Engineer: The target is a RidA family protein from Alphaproteobacteria, with this sequence: MKNRIFAGVPSEEMAGYAKAVIVGTTVYVSGTTGRDPDTGNFPDNAAQQARNALASIDKALRQAGGSLANAVVSRVYVVDQACAADVTAVLGEVFRDIRPTSTMLICEIPAPGAKVEIEITASLEC

The starting design is a 65-residue minibinder: MVRIYRAKLGDNNFILKAETDDDGRVTAHLYYDDDPDDLFFRIFFRNEESFNRFLSHFDGYERIR

Analyst: Every structure and every effect on binding here is a computed prediction, not a measurement.

Engineer: The first trial changes binder Leu30 to His in strand 3 and Arg53 to Leu in the helix. Neither has dependable contacts, since the starting design has no reliable placement on the target. Does the pair tend to improve or spoil binding?

Analyst: It tends to spoil predicted binding. The variant cannot be placed reliably either, so contacts offer no explanation. The starting design remains the template, the best design so far, on which the next trial builds.

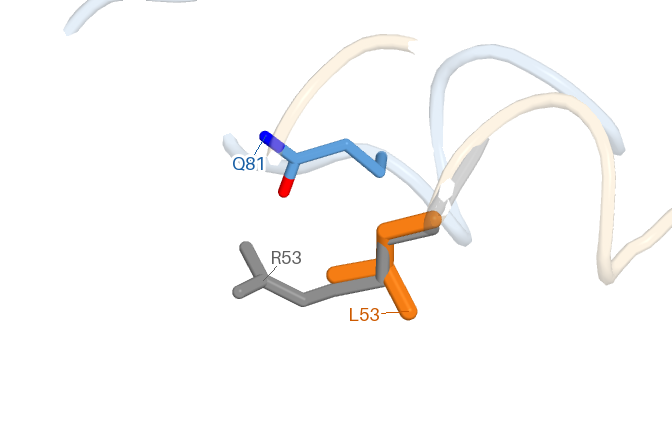
Binder Arg53 to Leu beside target Gln81, with the old side chain gray, the new one orange and target residues blue. Here and below, any dashes link polar atoms that lie close in one sampled model; the text goes by what most predictions agree on, which may be fewer bonds.

Engineer: With binder Tyr32 to Gln in strand 3 and Phe54 to Asp in the helix, does the variant bind more tightly than the template?

Analyst: No, less tightly, by prediction. Both substitutions trade aromatic rings for polar groups, but the pose is uncertain before and after, so I cannot point to a lost contact.

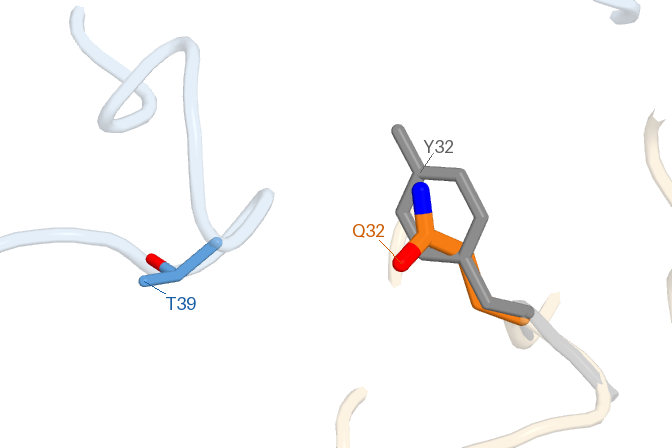
Binder Tyr32 to Gln near target Thr39, with the old binder laid onto the new pose.

Engineer: Is binding worse or better with binder Phe45 to Val in strand 4 and Phe54 to Met?

Analyst: Predicted binding is worse. There is still no trustworthy pose to interpret, and the template stays.

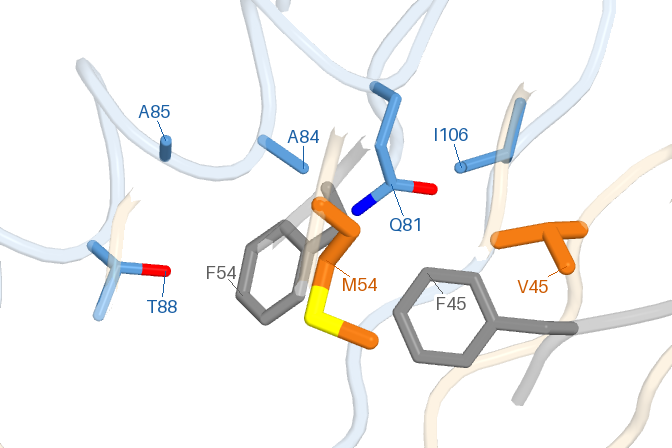
Binder Phe45 to Val and Phe54 to Met, with target Gln81, Ala84, Ala85, Thr88 and Ile106.

Engineer: Is it true that binder Phe14 to Trp, in strand 2 and also without a defined partner, would leave binding unaffected?

Analyst: No, predicted binding rises greatly. The binder now takes a definite position, with Trp14 against Gly92 in a target helix. Glycine has no side chain, so the broader indole ring may suit the flat patch it exposes. This variant becomes the template.

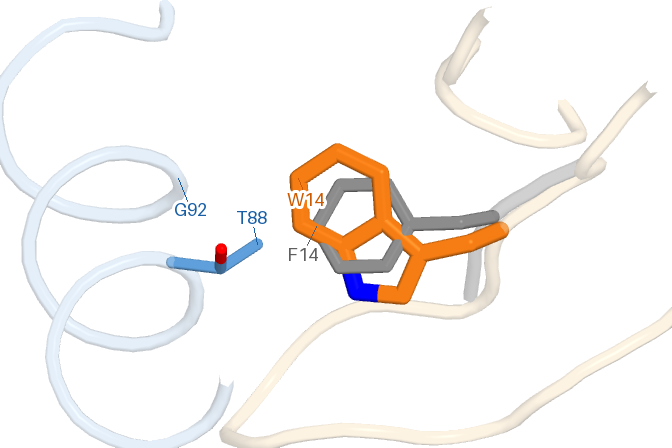
Binder Phe14 to Trp, with target Thr88 and Gly92.

Engineer: Next come binder Asn12 to Gln in strand 2 and Phe41 to Leu in strand 4. Asn12 hydrogen-bonds to target Arg96, while Phe41 rests on target Thr88, Ser102 and Met104. Is the pair bad news for binding?

Analyst: No, good news: predicted binding rises sharply, and both substitutions join the template. Gln12 keeps the bond to Arg96, while Leu41 keeps the ring's partners and adds target Thr103. Binder Asp11 also no longer sits close to the like charge of target Glu93. Leucine may fit better between the target's helix and strand, and reduced repulsion may help, but neither substitution can take the credit alone.

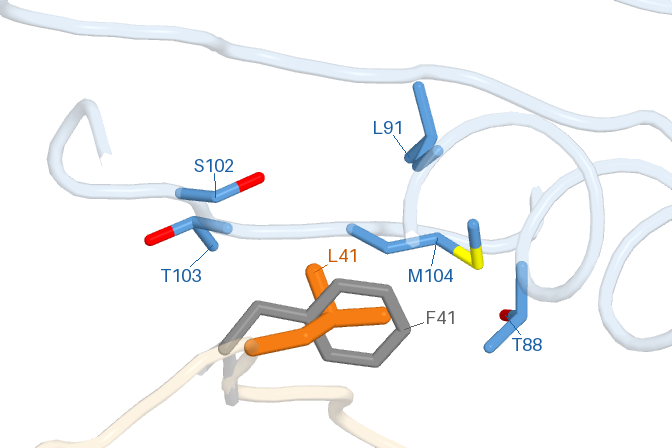
Binder Phe41 to Leu, with target Thr88, Leu91, Ser102, Thr103 and Met104.

Engineer: Binder Phe44, in strand 4, touches target Thr103 and Leu105 and shares a backbone hydrogen bond with target Met104. Does Phe44 to Leu tend to improve or spoil binding?

Analyst: It seems to do neither in the prediction, so Phe44 stays. Leucine gives up Thr103 but retains the Leu105 contact and the backbone bond, which probably matter more than the ring does.

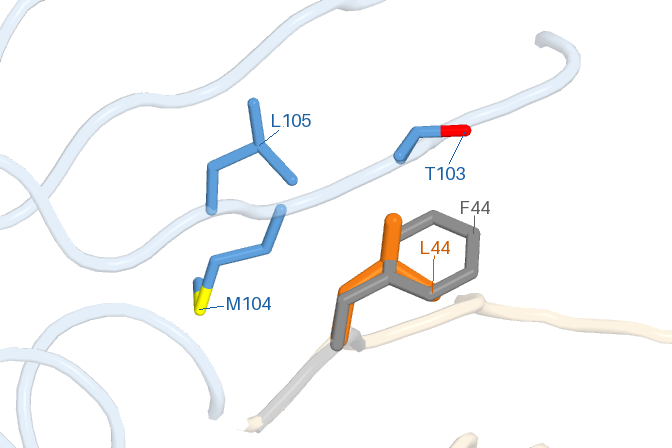
Binder Phe44 to Leu, with target Thr103, Met104 and Leu105.

Engineer: Binder Asp35, in a loop, forms a salt bridge with target Arg99, and binder Phe40, in strand 4, lies against target Leu91 and Gly92. With Asp35 to Asn and Phe40 to Tyr, is binding tighter than the template's?

Analyst: No, it is predicted to be far weaker. Asn35 only grazes Arg99, although binder Asp38 gains a salt bridge there. Tyr40 keeps the old packing, adds target Thr88 and hydrogen-bonds to the backbone of Thr88 and Gly92. Elsewhere, binder Leu9 leaves Thr88, Gln12 loses target Arg96, and Asp38 loses its backbone hydrogen bond to Arg99. Either removing the charge or accommodating the hydroxyl could have unsettled the interface.

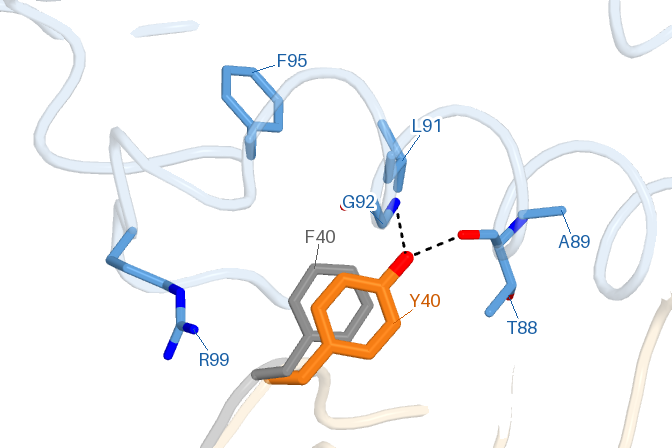
Binder Phe40 to Tyr, with target Thr88, Leu91, Gly92 and Arg99.

Engineer: Binder Leu9, in strand 1, contacts target Ala85, Thr88 and Ala89, and binder Phe45 contacts target Ile106. Is binding worse or better with Leu9 to Tyr and Phe45 to Met?

Analyst: Worse, as modelled. Tyr9 touches Ala85 and Ala89 and hydrogen-bonds to target Asp86, but Met45 hardly reaches Ile106. Binder Gln12 switches its bond from target Arg96 to the Ala89 backbone, and binder Phe58 meets Ala85. Poorer packing against Ile106 may outweigh the gains, though the two substitutions cannot be separated.

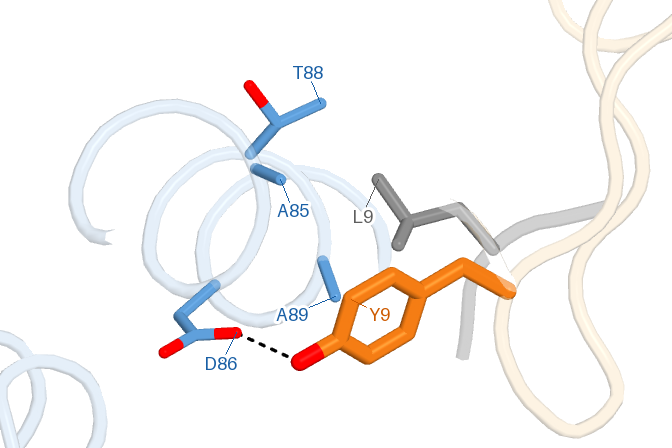
Binder Leu9 to Tyr, with target Ala85, Asp86, Thr88 and Ala89.

Engineer: Now take binder Phe44 to Ala and Phe54 to Pro. Phe44 lies along target Thr103, Met104 and Leu105, while Phe54 covers target Gln81, Ala84 and Ala85. Would binding be unaffected?

Analyst: No, predicted binding drops steeply, and the binder loses its defined placement. Proline lacks the backbone hydrogen a helix needs, and alanine offers little packing surface, so either could contribute.

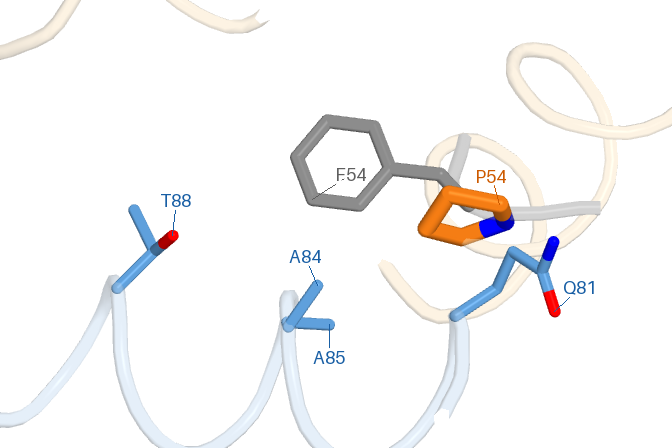
Binder Phe54 to Pro, laid onto the earlier design's pose, with target Gln81, Ala84, Ala85 and Thr88.

Engineer: Binder Arg53 leans on target Gln81. Is Arg53 to Phe bad news?

Analyst: Yes, predicted binding suffers. Phenylalanine still touches Gln81, so the contacts do not explain the drop. The position may prefer a flexible, polar side chain.

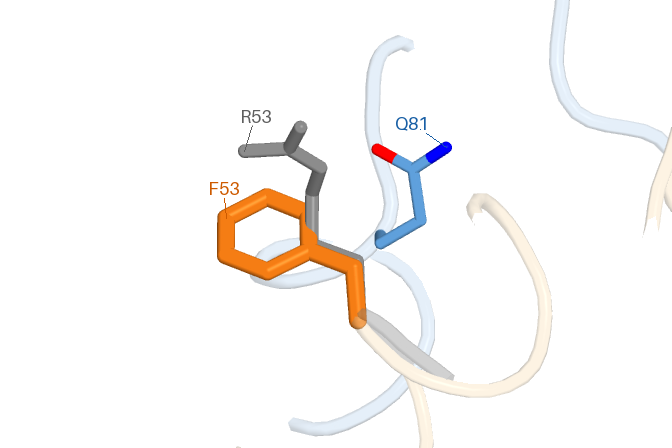
Binder Arg53 to Phe, with target Gln81.

Engineer: At that same contact with target Gln81, does binder Arg53 to Glu tend to improve or spoil binding?

Analyst: Neither, by prediction, so the template keeps arginine. Glu53 maintains the contact, suggesting that a positive charge is unnecessary here. Binder Asp38 gains packing and a salt bridge with target Arg99, without evident benefit.

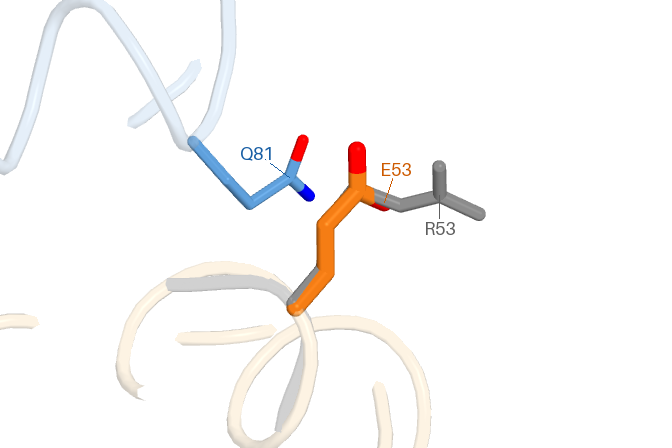
Binder Arg53 to Glu, with target Gln81.

Engineer: Binder Phe40 sits on target Leu91 and Gly92, and binder Arg42, also in strand 4, pairs its backbone with target Ser102 and Met104. With Phe40 to Tyr and Arg42 to Glu, does the variant bind more tightly than the template?

Analyst: No, far less tightly in the prediction, and no reliable pose remains. Both trials containing Tyr40 fare badly, which casts suspicion on the hydroxyl, but neither isolates it. Reversing a charge on the pairing strand could also be responsible.

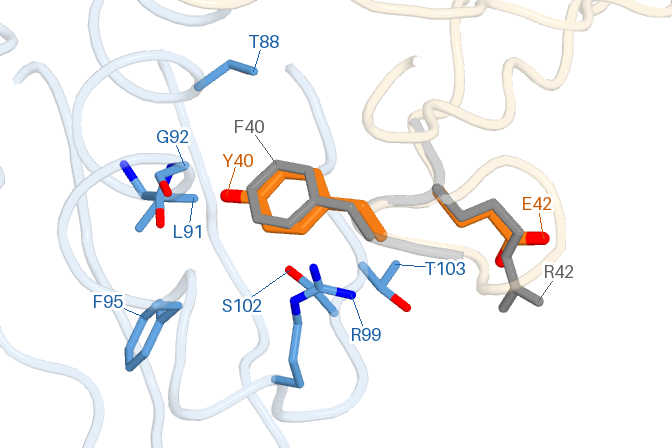
Binder Phe40 to Tyr and Arg42 to Glu, with target Leu91, Gly92, Ser102 and Thr103.

Engineer: Binder Leu9 touches target Ala85, Thr88 and Ala89, while binder Phe58, in a loop, has no consistent partner. Is binding worse or better with Leu9 to Lys and Phe58 to Met?

Analyst: Predicted binding is better, and both enter the template. Lys9 keeps Ala85 and forms a salt bridge with target Asp86, while Met58 also settles against Ala85. Binder Gln12 trades target Arg96 for a bond to the Ala89 backbone and contact with target Gly92. Binder Trp14 shifts from Gly92 to Thr88, and binder Phe40 leaves target Leu91. The new charge pair and the extra cover over Ala85 are both plausible causes.

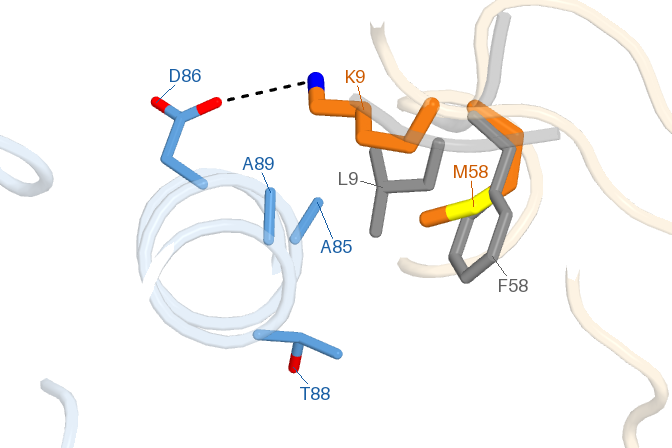
Binder Leu9 to Lys and Phe58 to Met, with target Ala85, Asp86, Thr88 and Ala89.

Engineer: Binder Phe54 still covers target Gln81, Ala84 and Ala85. Is it true that Phe54 to Met alone would leave binding unaffected?

Analyst: No, computed binding falls sharply, and the pose becomes uncertain. Methionine is hydrophobic too, so this patch of small alanines probably needs the broad, rigid ring. That fits the earlier losses in pairs that put Asp, Met or Pro here.

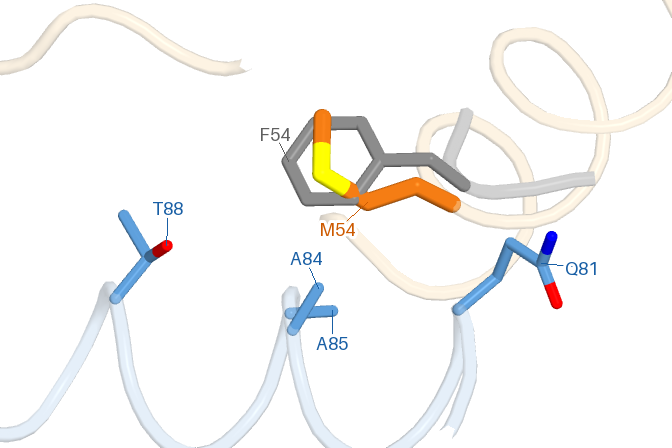
Binder Phe54 to Met, with target Gln81, Ala84, Ala85 and Thr88.

Engineer: In the current template, binder Arg53 still touches target Gln81. Is Arg53 to Glu bad news in this setting?

Analyst: No, the prediction is neutral, and the template stays. Glu53 again holds the contact, probably because the carbon stretch of either side chain can supply it.

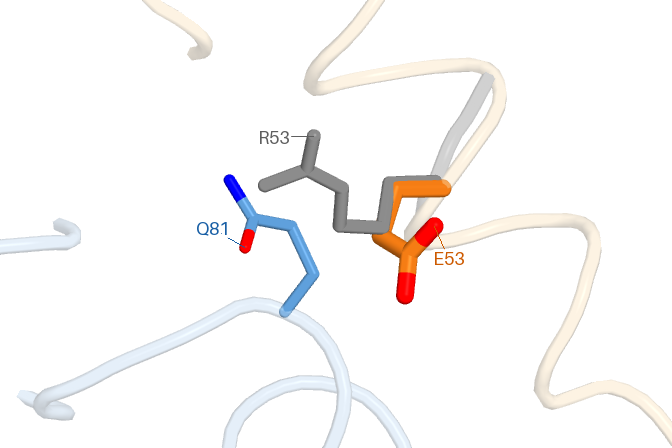
Binder Arg53 to Glu, beside target Gln81.

Engineer: Does binder Arg53 to Tyr, at the same Gln81 contact on the target, tend to improve or spoil binding?

Analyst: It spoils predicted binding badly. Tyr53 still meets Gln81, but binder Lys9 loses target Ala85 and Asp86, and binder Gln12 loses its bond to target Ala89. Binder Trp14 regains target Gly92, and binder Tyr32 bonds to the backbone of target Arg96, evidently without compensating. The ring may shift how the whole binder sits.

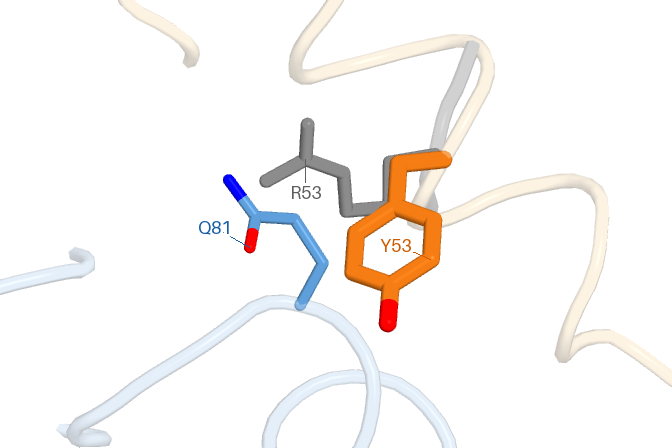
Binder Arg53 to Tyr, with target Gln81.

Engineer: In the binder's helix, Asn52 makes no lasting target contact, while Arg53 has target Gln81. Does combining Asn52 to Gln with Arg53 to Glu give tighter binding than the template?

Analyst: No, it is expected to be about as tight, and neither is kept. Gln52 finds no steady partner and Glu53 preserves the contact, so the target probably sees little difference.

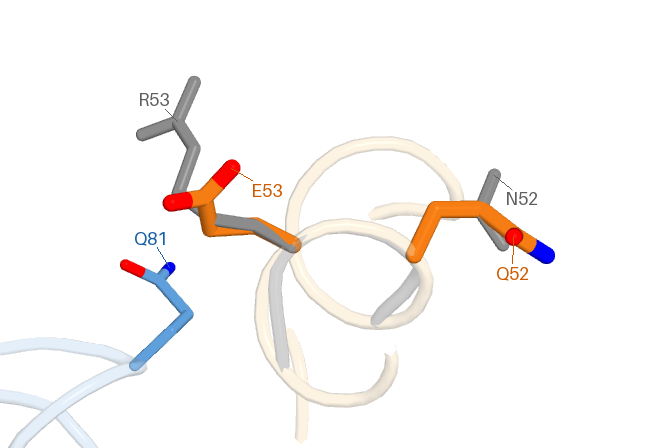
Binder Asn52 to Gln and Arg53 to Glu, with target Gln81.

Engineer: Binder Phe44 still touches target Thr103 and Leu105 and bonds to the backbone of target Met104. Is binding worse or better with Phe44 to His?

Analyst: Neither; predicted binding is essentially unchanged, and Phe44 stays. Like leucine, histidine loses Thr103 but keeps Leu105 and the backbone bond, which seem to be enough.

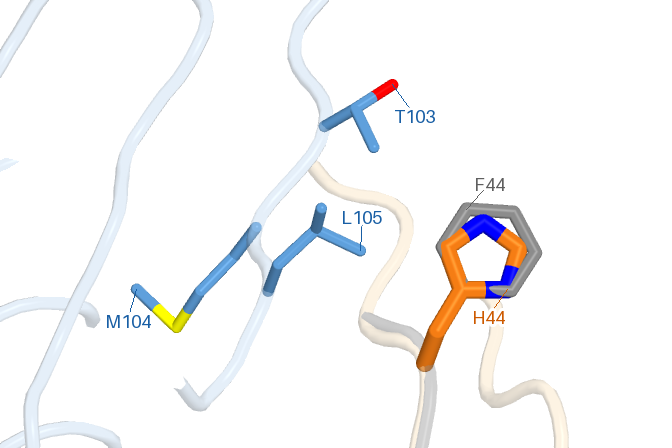
Binder Phe44 to His, with target Thr103, Met104 and Leu105.

Engineer: Binder Asp38, in a loop, holds target Arg99 through packing, a salt bridge and a backbone hydrogen bond. Binder Phe40 now rests on target Thr88 and Gly92. Would Asp38 to Trp with Phe40 to Trp leave binding unaffected?

Analyst: No, predicted binding drops greatly, and the binder can no longer be placed with confidence. Losing the charge that pairs with Arg99, crowding the target helix, or both could account for it.

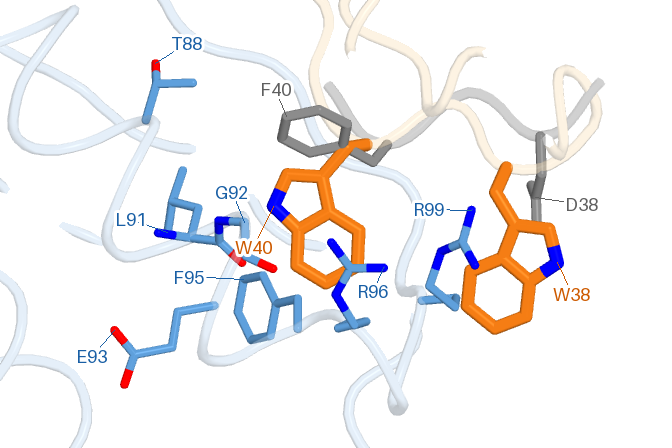
Binder Asp38 to Trp and Phe40 to Trp, laid onto the earlier design's pose, with target Thr88, Gly92, Arg96 and Arg99.

Engineer: Which design is best overall?

Analyst: The template carrying Leu9 to Lys, Asn12 to Gln, Phe14 to Trp, Phe41 to Leu and Phe58 to Met. It has a confidently modelled interface and is predicted to bind far better than the start. Its sequence is: MVRIYRAKKGDQNWILKAETDDDGRVTAHLYYDDDPDDLFLRIFFRNEESFNRFLSHMDGYERIR

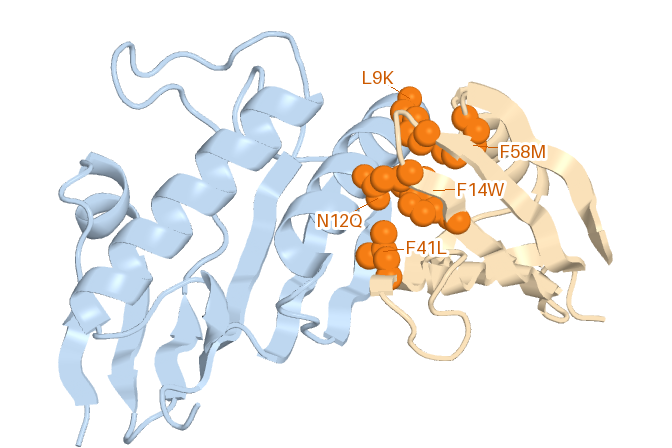
The whole final complex, with the target pale blue, the binder pale orange and the side chains that differ from the start as orange spheres.

Engineer: What does this target want from a binder?

Analyst: The predictions favor a binder that pairs a strand with target Ser102 through Ile106 and covers the neighboring helix. Binder Arg42 and Phe44 supply the backbone bonds, with Leu or His also tolerated at 44. Binder Leu41 spans the target's strand and helix, and binder Phe45 covers Ile106.

Over the helix's small residues, the predictions favor aromatic rings, with the clearest evidence for binder Trp14 and Phe54, each isolated by a single substitution. Around them, the best design matches charges: binder Lys9 with target Asp86, binder Asp34 with target Arg96, and binder Asp35 and Asp38 with target Arg99. Support for binder Lys9, Gln12, Leu41 and Met58 comes only from paired substitutions.

Beside target Gln81, the predictions favor a flexible, charged residue at binder position 53, either Arg or Glu. They argue against Phe or Tyr there and against replacing Phe54, even with methionine. Less certainly, because those substitutions come in pairs, they also disfavor enlarging binder Phe40, removing the ring of Phe45, reversing the charge of Arg42, or stripping the loop acids that face target Arg99.